Researcher: The target is a phosphopantetheine-binding protein from Paenibacillaceae, possibly a single domain of it.

Its sequence: MTIHDKISEIVAMVFRIDPENVKKMSGDELLSTIGMDSINCMEIVVNIEEEFSVTFNDEELLLDNLNTLNKLAQIVEQKTSEHTMS

The starting minibinder: PSEFERKFERAEEAAERDDFEPFEDLLAWLKKRLDKKGKYERERAQLEFIPEVIRALAERYKERTRRQRLRIYRRLIELIKRIYERVFEQ

Folding the sequences together gives this model.
């Protein structure tokens, strides 16, 4: 299961929508279009931190840095892909 | 102990009880001190963002379990501590 797939499932869980609908979204589409606000943004962050055992940097905790699937995935990939990808 | 340390300890203790008042006091105090500095725009933006999360936790209380609320609350408390350390301790 890819990092993108896991992030899409977390986003879908937080927004209470079908994961397939999130996976169909363009990775650059603003998550505000499906209802992102400050609280569900932080909920996504804490769930990602728990799922991937990572910690977002303080600088990353701004809505503008977290408001698309691609941005979330890139942050996680940087923190988890220090290991070899196969 | 510094004034920050006393306020932080109160906010930390309150997180265990879903009590927002000490947290709001800490945020207002820290924002006032950051406003005196001529930089740290990211940290100031974060101090505008955090109260929105706290208000939503209170207003939408039943949408999340206590454990889910505490995870978010504790994460925000940690962020506040690191903002203070970055700005005022070096």
């Amino acid at each position: 299961m890819t990092i993108h797939d896991k992030i899409s499932e977390i986003v879908a869980m937080v927004f209470r929508i079908d994961p397939e609908n999130v996976k169909k979204m363009s990775g650059d589409e603003l998550l505000s279009t499906i209802g992102m606000d400050s609280i569900n943004c932080m909920e996504i962050v804490v769930n990602i931190e728990e799922e991937f055992s990572v910690t977002f940097n303080d600088e990353e905790l701004l809505l503008d840095n977290l408001n698309t699937l691609n941005k979330l995935a890139q942050i996680v990939e940087q923190k988890t892909s220090e290991h070899t990808m196969s | 102990p510094s004034e920050f340390e006393r306020k932080f300890e109160r906010a930390e203790e309150a997180a265990e009880r879903d009590d927002f008042e000490p947290f709001e006091d800490l945020l207002a105090w820290l924002k006032k001190r950051l406003d005196k500095k001529g930089k740290y725009e990211r940290e100031r933006a974060q101090l505008e963002f955090i109260p929105e999360v706290i208000r939503a936790l209170a207003e939408r209380y039943k949408e999340r379990t206590r454990r889910q609320r505490l995870r978010i609350y504790r994460r925000l408390i940690e962020l506040i501590k690191r903002i203070y350390e970055r700005v005022f301790e070096q």

What is the site like?

Modeller: It is mostly helical, with the target's hydrophobic I39, M42, V46, L61, L62 and L63 among its acidic D37, E43, E49, E50, D58 and E59. The binder meets it through helices 3 and 4 and the loop between them. All structures and binding changes here are computed predictions, not measurements.

Researcher: What do F49W, A56R, L76E and L79K do to the binder?

Modeller: They bring a large predicted loss, with no reliable bound arrangement. In the start, binder F49 rests against target S38, M42 and L63, A56 against I39, L76 against M42, and L79 against D58 and L61. Extra bulk and charge probably suit these largely nonpolar contacts poorly.

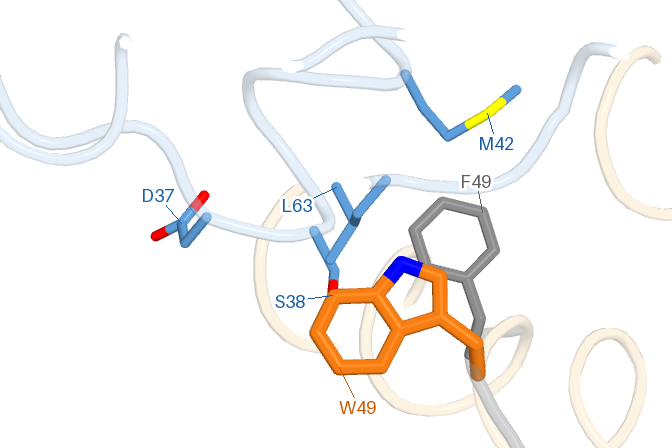
F49W, laid onto the earlier design's pose, near target S38, M42 and L63, with the old side chain gray, the new orange and target residues blue. Only one of the repeated predictions is pictured each time, with dashes for its possible hydrogen bonds; the text follows the consensus of the predictions, so the two can differ.

Researcher: And Q46I, Q68M and R82N?

Modeller: This design is predicted to bind better and becomes the parent sequence. At binder position 46, isoleucine gives up hydrogen bonds to the backbone of target D58 and L61 but lies against D58 and L62. M68 meets target E43 more fully than glutamine, while N82 loses the salt bridge to D58. Added nonpolar contact may outweigh the lost polar bonds.

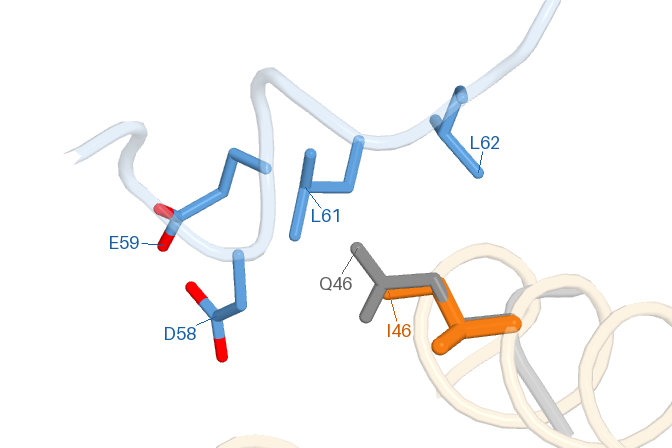
Q46I beside target D58, E59, L61 and L62.

Researcher: What about I46A, E52W, L57E and R67Q?

Modeller: A large predicted loss, and the binder's placement becomes uncertain. The mutations shorten I46, which covers target L62, add bulk near S38, put an acid near I39 and remove R67's salt bridge to E50. Any of these could contribute.

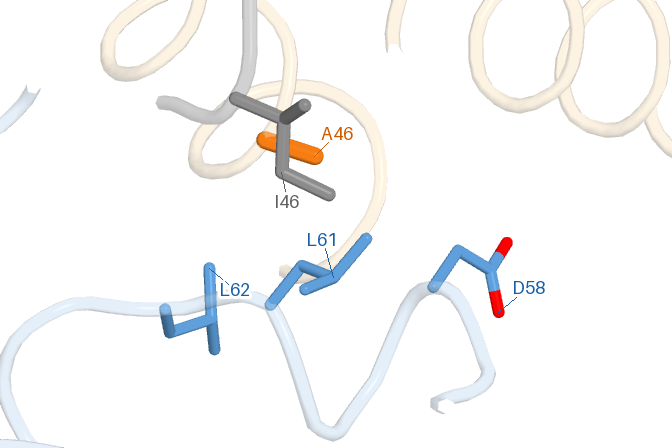
I46A with target D58, L61 and L62.

Researcher: How do K62Y, R64Y, R71V and N82E fare?

Modeller: The design is predicted to bind worse. Binder Y64 trades a salt bridge with target E43 for contact with I39 and E43. V71 still touches target V46 but loses the hydrogen bond to its backbone and the bridge to E50. E82 puts an acid near target D58, and position 62 stays off the interface. Poorer charge matching is a plausible cause.

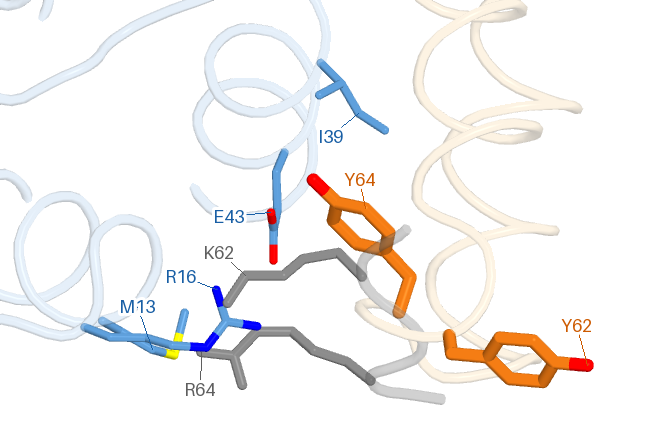
R64Y and K62Y, with target M13, R16, I39 and E43.

Researcher: What happens with P1S, A56L and E78K?

Modeller: They give a predicted gain, and the parent sequence takes all three. Binder L56 offers target I39 more hydrocarbon than alanine does, K78 grazes target T55, and S1 is away from the interface. Better cover for I39 may help, as may swapping an acid for a base near an acidic target.

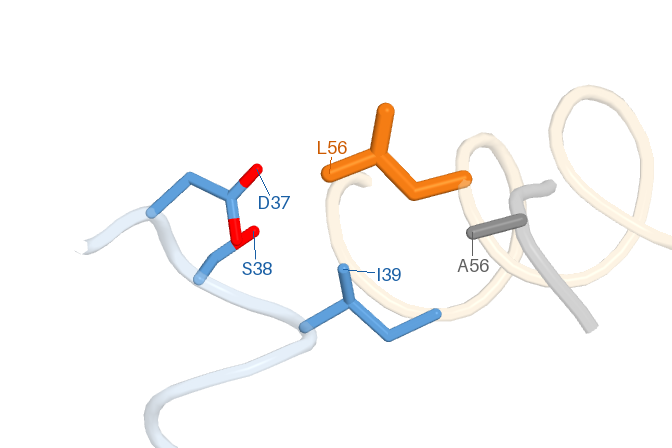
A56L next to target D37, S38 and I39.

Researcher: And R64Y with I77A, K78T and L79T?

Modeller: Binding is predicted to improve, so this is the new parent sequence. Binder Y64 lies against target I39 and E43, without arginine's salt bridge. T79 keeps leucine's contacts with D58 and L61 and adds a hydrogen bond to D58, while A77 and T78 make no lasting contact. Since R64Y appears in both a gain and a loss, its companions evidently matter.

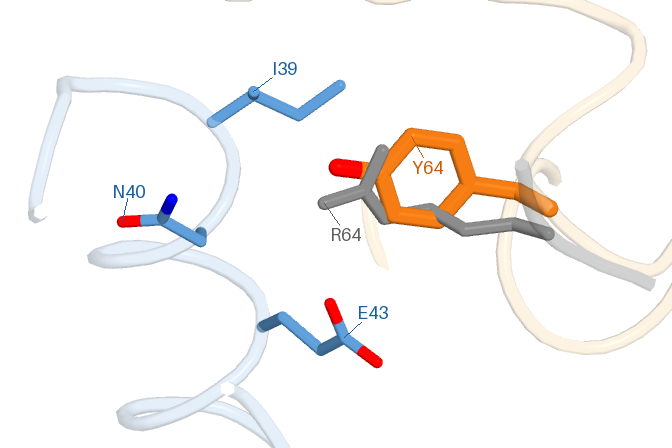
R64Y alongside target I39, N40 and E43.

Researcher: What comes of F49L, E52F and I72K?

Modeller: A large predicted loss, without a dependable model of the complex. In the parent sequence, F49 spans target S38, M42 and L61, E52 skims S38, and I72 touches E43. Losing the aromatic ring may leave a gap, and although lysine could pair with E43, the group as a whole fares badly.

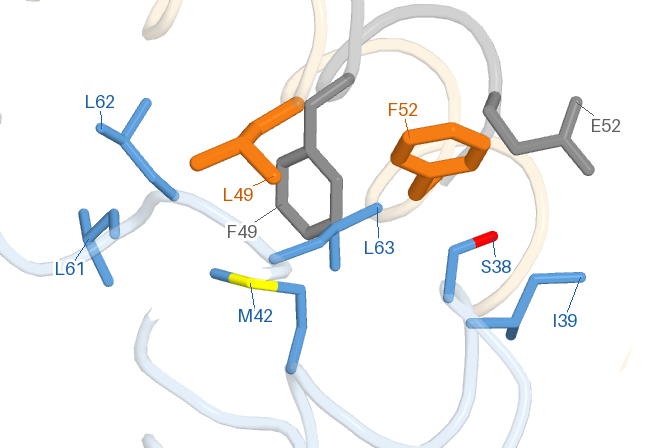
F49L and E52F among target S38, I39, M42, L61, L62 and L63.

Researcher: How about L56I, R60A and M68L?

Modeller: The design is predicted to bind much worse. Binder I56 still meets target I39, but A60 cannot form the salt bridge to D37, and L68 keeps E43 while losing V46. Binder V53 also parts from I39, and Y64 from E43. The missing bridge and looser fit are both suspects.

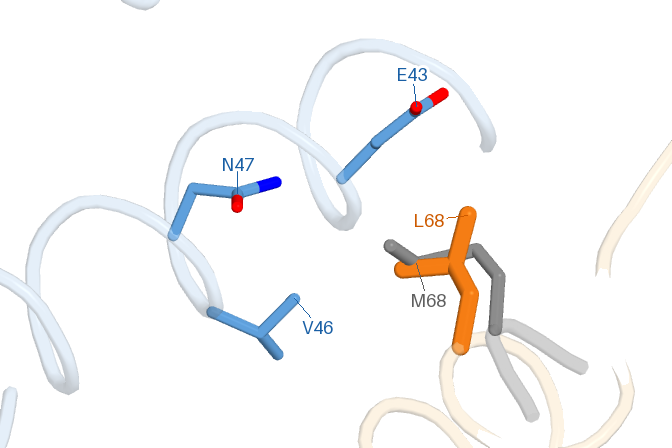
M68L near target E43, V46 and N47.

Researcher: And I46L, V53S and L57N?

Modeller: The predicted loss is large. Binder L46 keeps its position's contacts and adds target L61, but S53 only brushes S38, I39 and M42, where valine fits closely. N57 sets a polar amide against I39. Weaker hydrophobic cover for I39 and M42 is the likely cost.

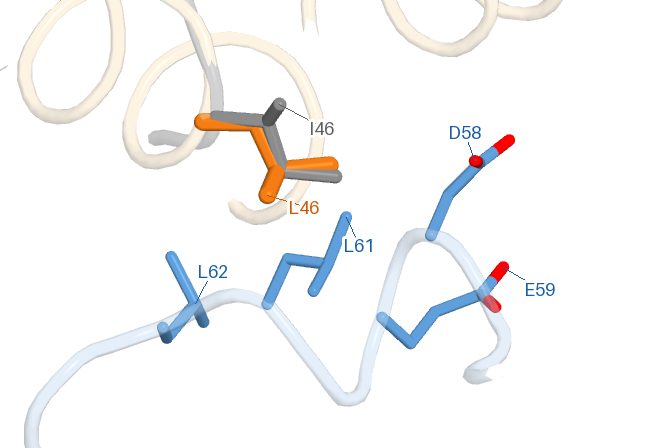
I46L facing target D58, E59, L61 and L62.

Researcher: What do R42H and I46M do?

Modeller: Predicted binding is about unchanged, and the parent sequence stays. Binder H42 gains hydrogen bonds to the backbone of target D58 and E59, plus contact with L62, whereas M46 makes only glancing contact with D58, L61 and L62. The effects may cancel.

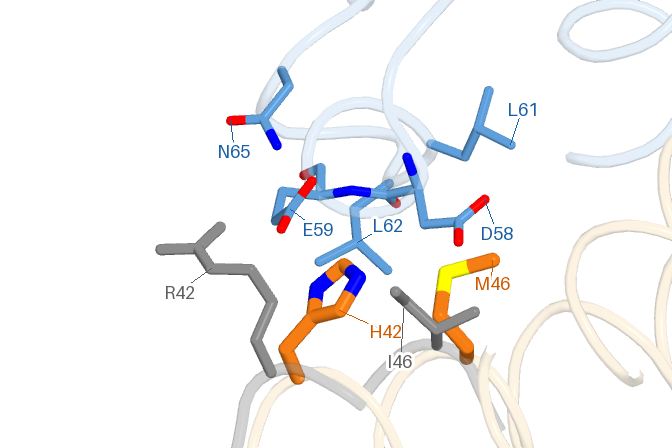
R42H and I46M with target D58, E59, L61, L62 and N65.

Researcher: What about V53A, Y64L, M68Q and R86K?

Modeller: Together they cause a large predicted loss. Binder A53 stays by target S38 but no longer reaches I39 or M42. L64 loses I39, Q68 loses V46 and most of its hold on E43, and K86 lacks arginine's salt bridge to D58. The hydrophobic patch is probably left more exposed.

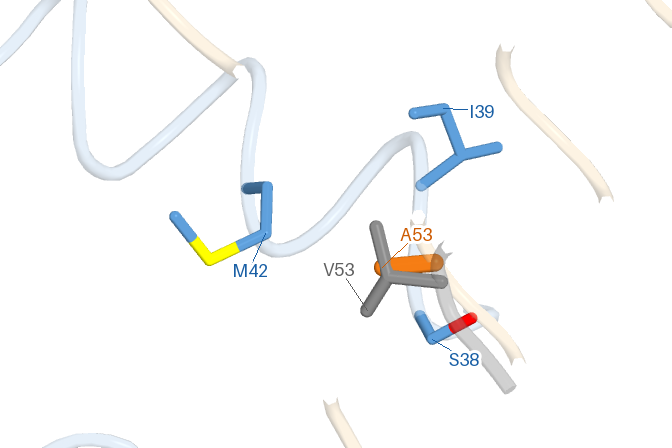
V53A beside target S38, I39 and M42.

Researcher: And E52K with R71P?

Modeller: Predicted binding is far worse, with no trustworthy placement. The parent sequence's E52 only skims target S38, but its R71 bridges to E50 and both touches and hydrogen-bonds to V46. Proline cannot replace that side chain and may distort helix 4, though its effect is not separated from E52K's.

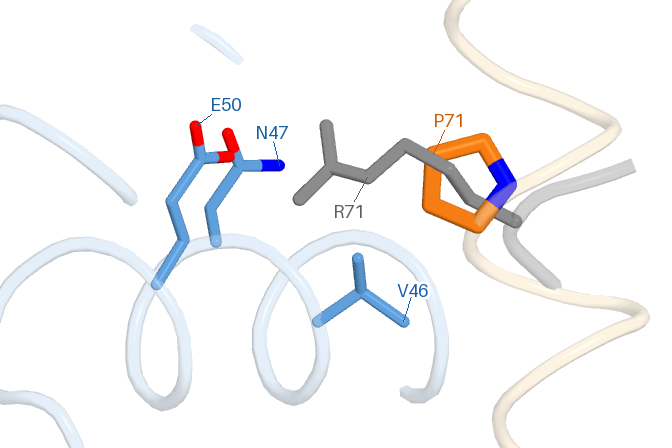
R71P near target V46, N47 and E50.

Researcher: How do R42T, A45V, L57H and R86P turn out?

Modeller: As a large predicted loss. Binder T42 still touches target E59, V45 meets L62 more closely, and H57 remains against I39, though it is more polar than leucine. P86 drops the bridge to target D58, and T79 loses its hold on D58 too, so proline may be disturbing the end of helix 4.

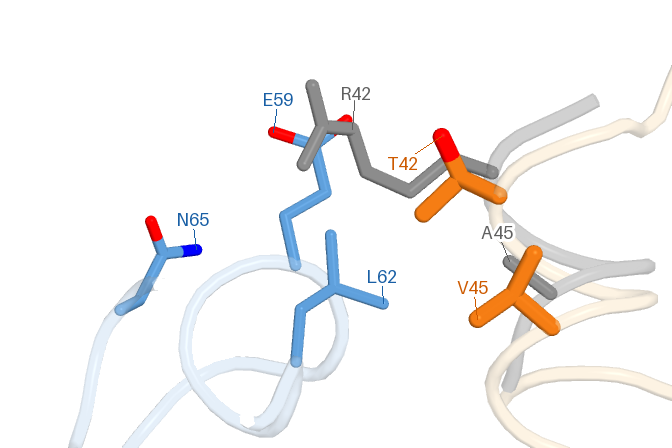
R42T and A45V with target E59, L62 and N65.

Researcher: What do A14G and P51I do?

Modeller: They yield a predicted gain and join the parent sequence. Neither position touches the target, so direct contacts do not explain it. Elsewhere, binder F49 gains target L62, L56 gains D37 and E52 sits closer on S38, while I46 loses D58 and I72 loses E43. Removing a proline from helix 3 may let it seat better.

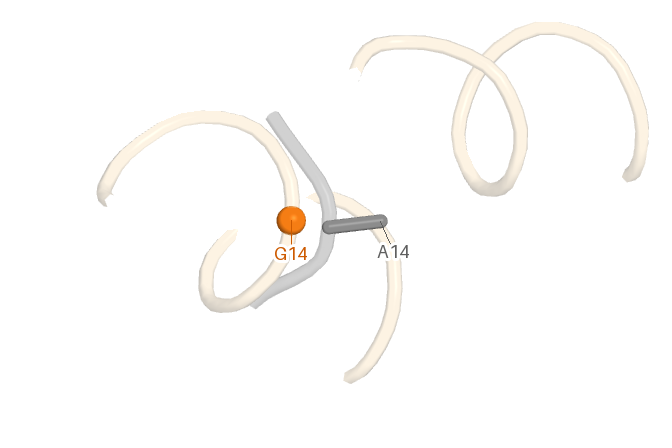
A14G, with no target residue close enough to be drawn.

Researcher: And E52D, R75A and L76E?

Modeller: This design is predicted to bind worse. Binder D52 adds a hydrogen bond to target S38, but A75 gives up the salt bridge to E49, the hydrogen bond to F56's backbone and most contact with M42 and V46. E76 leaves a charge against M42. The two helix 4 mutations probably account for the drop.

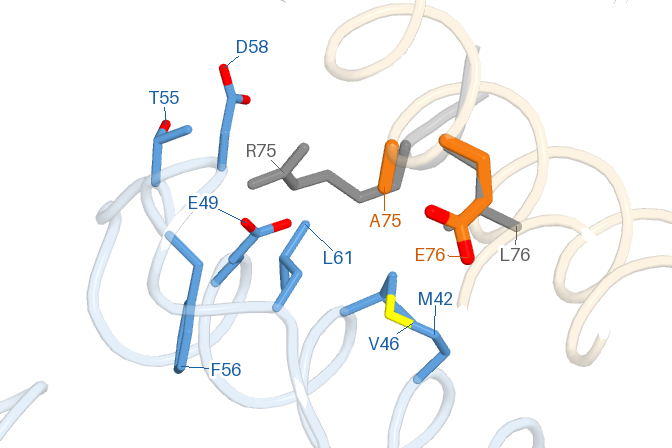
R75A and L76E with target M42, V46, E49, T55, F56, D58 and L61.

Researcher: What about V53M, L56V, Y64F and R86K?

Modeller: The result is a large predicted loss. Binder M53 and F64 keep their predecessors' partners, but F49 loses target M42, perhaps crowded by the longer methionine. V56 no longer reaches target D37, and K86 lacks the bridges to D58 and E59. Even conservative swaps add up badly here.

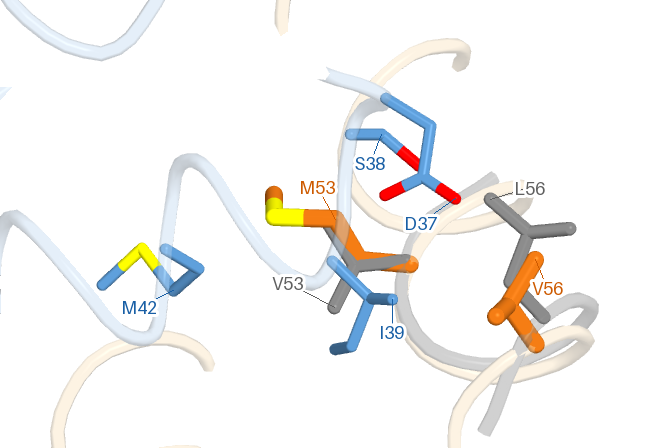
V53M and L56V beside target D37, S38, I39 and M42.

Researcher: Which design is best overall?

Modeller: The one completed by A14G and P51I, which also carries P1S, Q46I, A56L, R64Y, Q68M, I77A, E78T, L79T and R82N relative to the start. It is predicted to bind far better than the start, with a confidently modelled interface.

Its sequence: SSEFERKFERAEEGAERDDFEPFEDLLAWLKKRLDKKGKYERERAILEFIIEVIRLLAERYKEYTRRMRLRIYRRLATTIKNIYERVFEQ

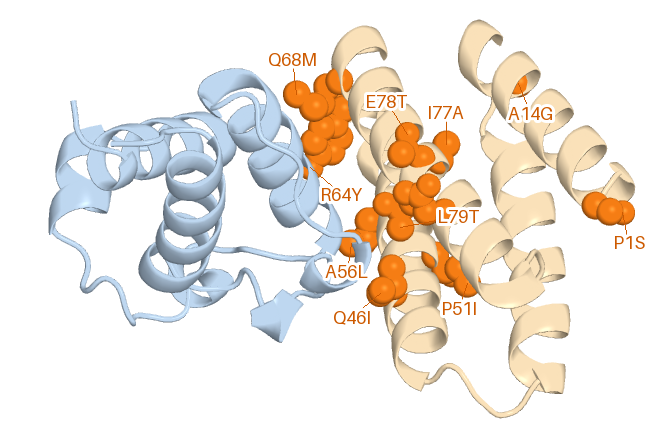
The whole final complex, target pale blue and binder pale orange, with side chains that differ from the start as orange spheres.

Researcher: So what does this target want from a binder?

Modeller: The predictions favor a hydrophobic center with positive charges around it, though mutations come in groups, so single positions are judged by inference. The center has binder F49 over target M42 and L61 to L63, a compact V53 against I39 and M42, L56, L57 and Y64 around I39, L76 on M42, and I46 on L62. Binder M68 lies along target E43.

Around it, arginines pair with the target's acids: binder R60 with D37, R71 with E50, R75 with E49, and R86 with D58 and E59. Small polar side chains, binder T79 and N82, hydrogen-bond to target D58.

The predictions argue against shrinking the central side chains or making them polar, enlarging F49 or V53, placing acids by target M42 or D58, and putting proline in the binding helices. They also disfavor replacing those four arginines, even with lysine at position 86.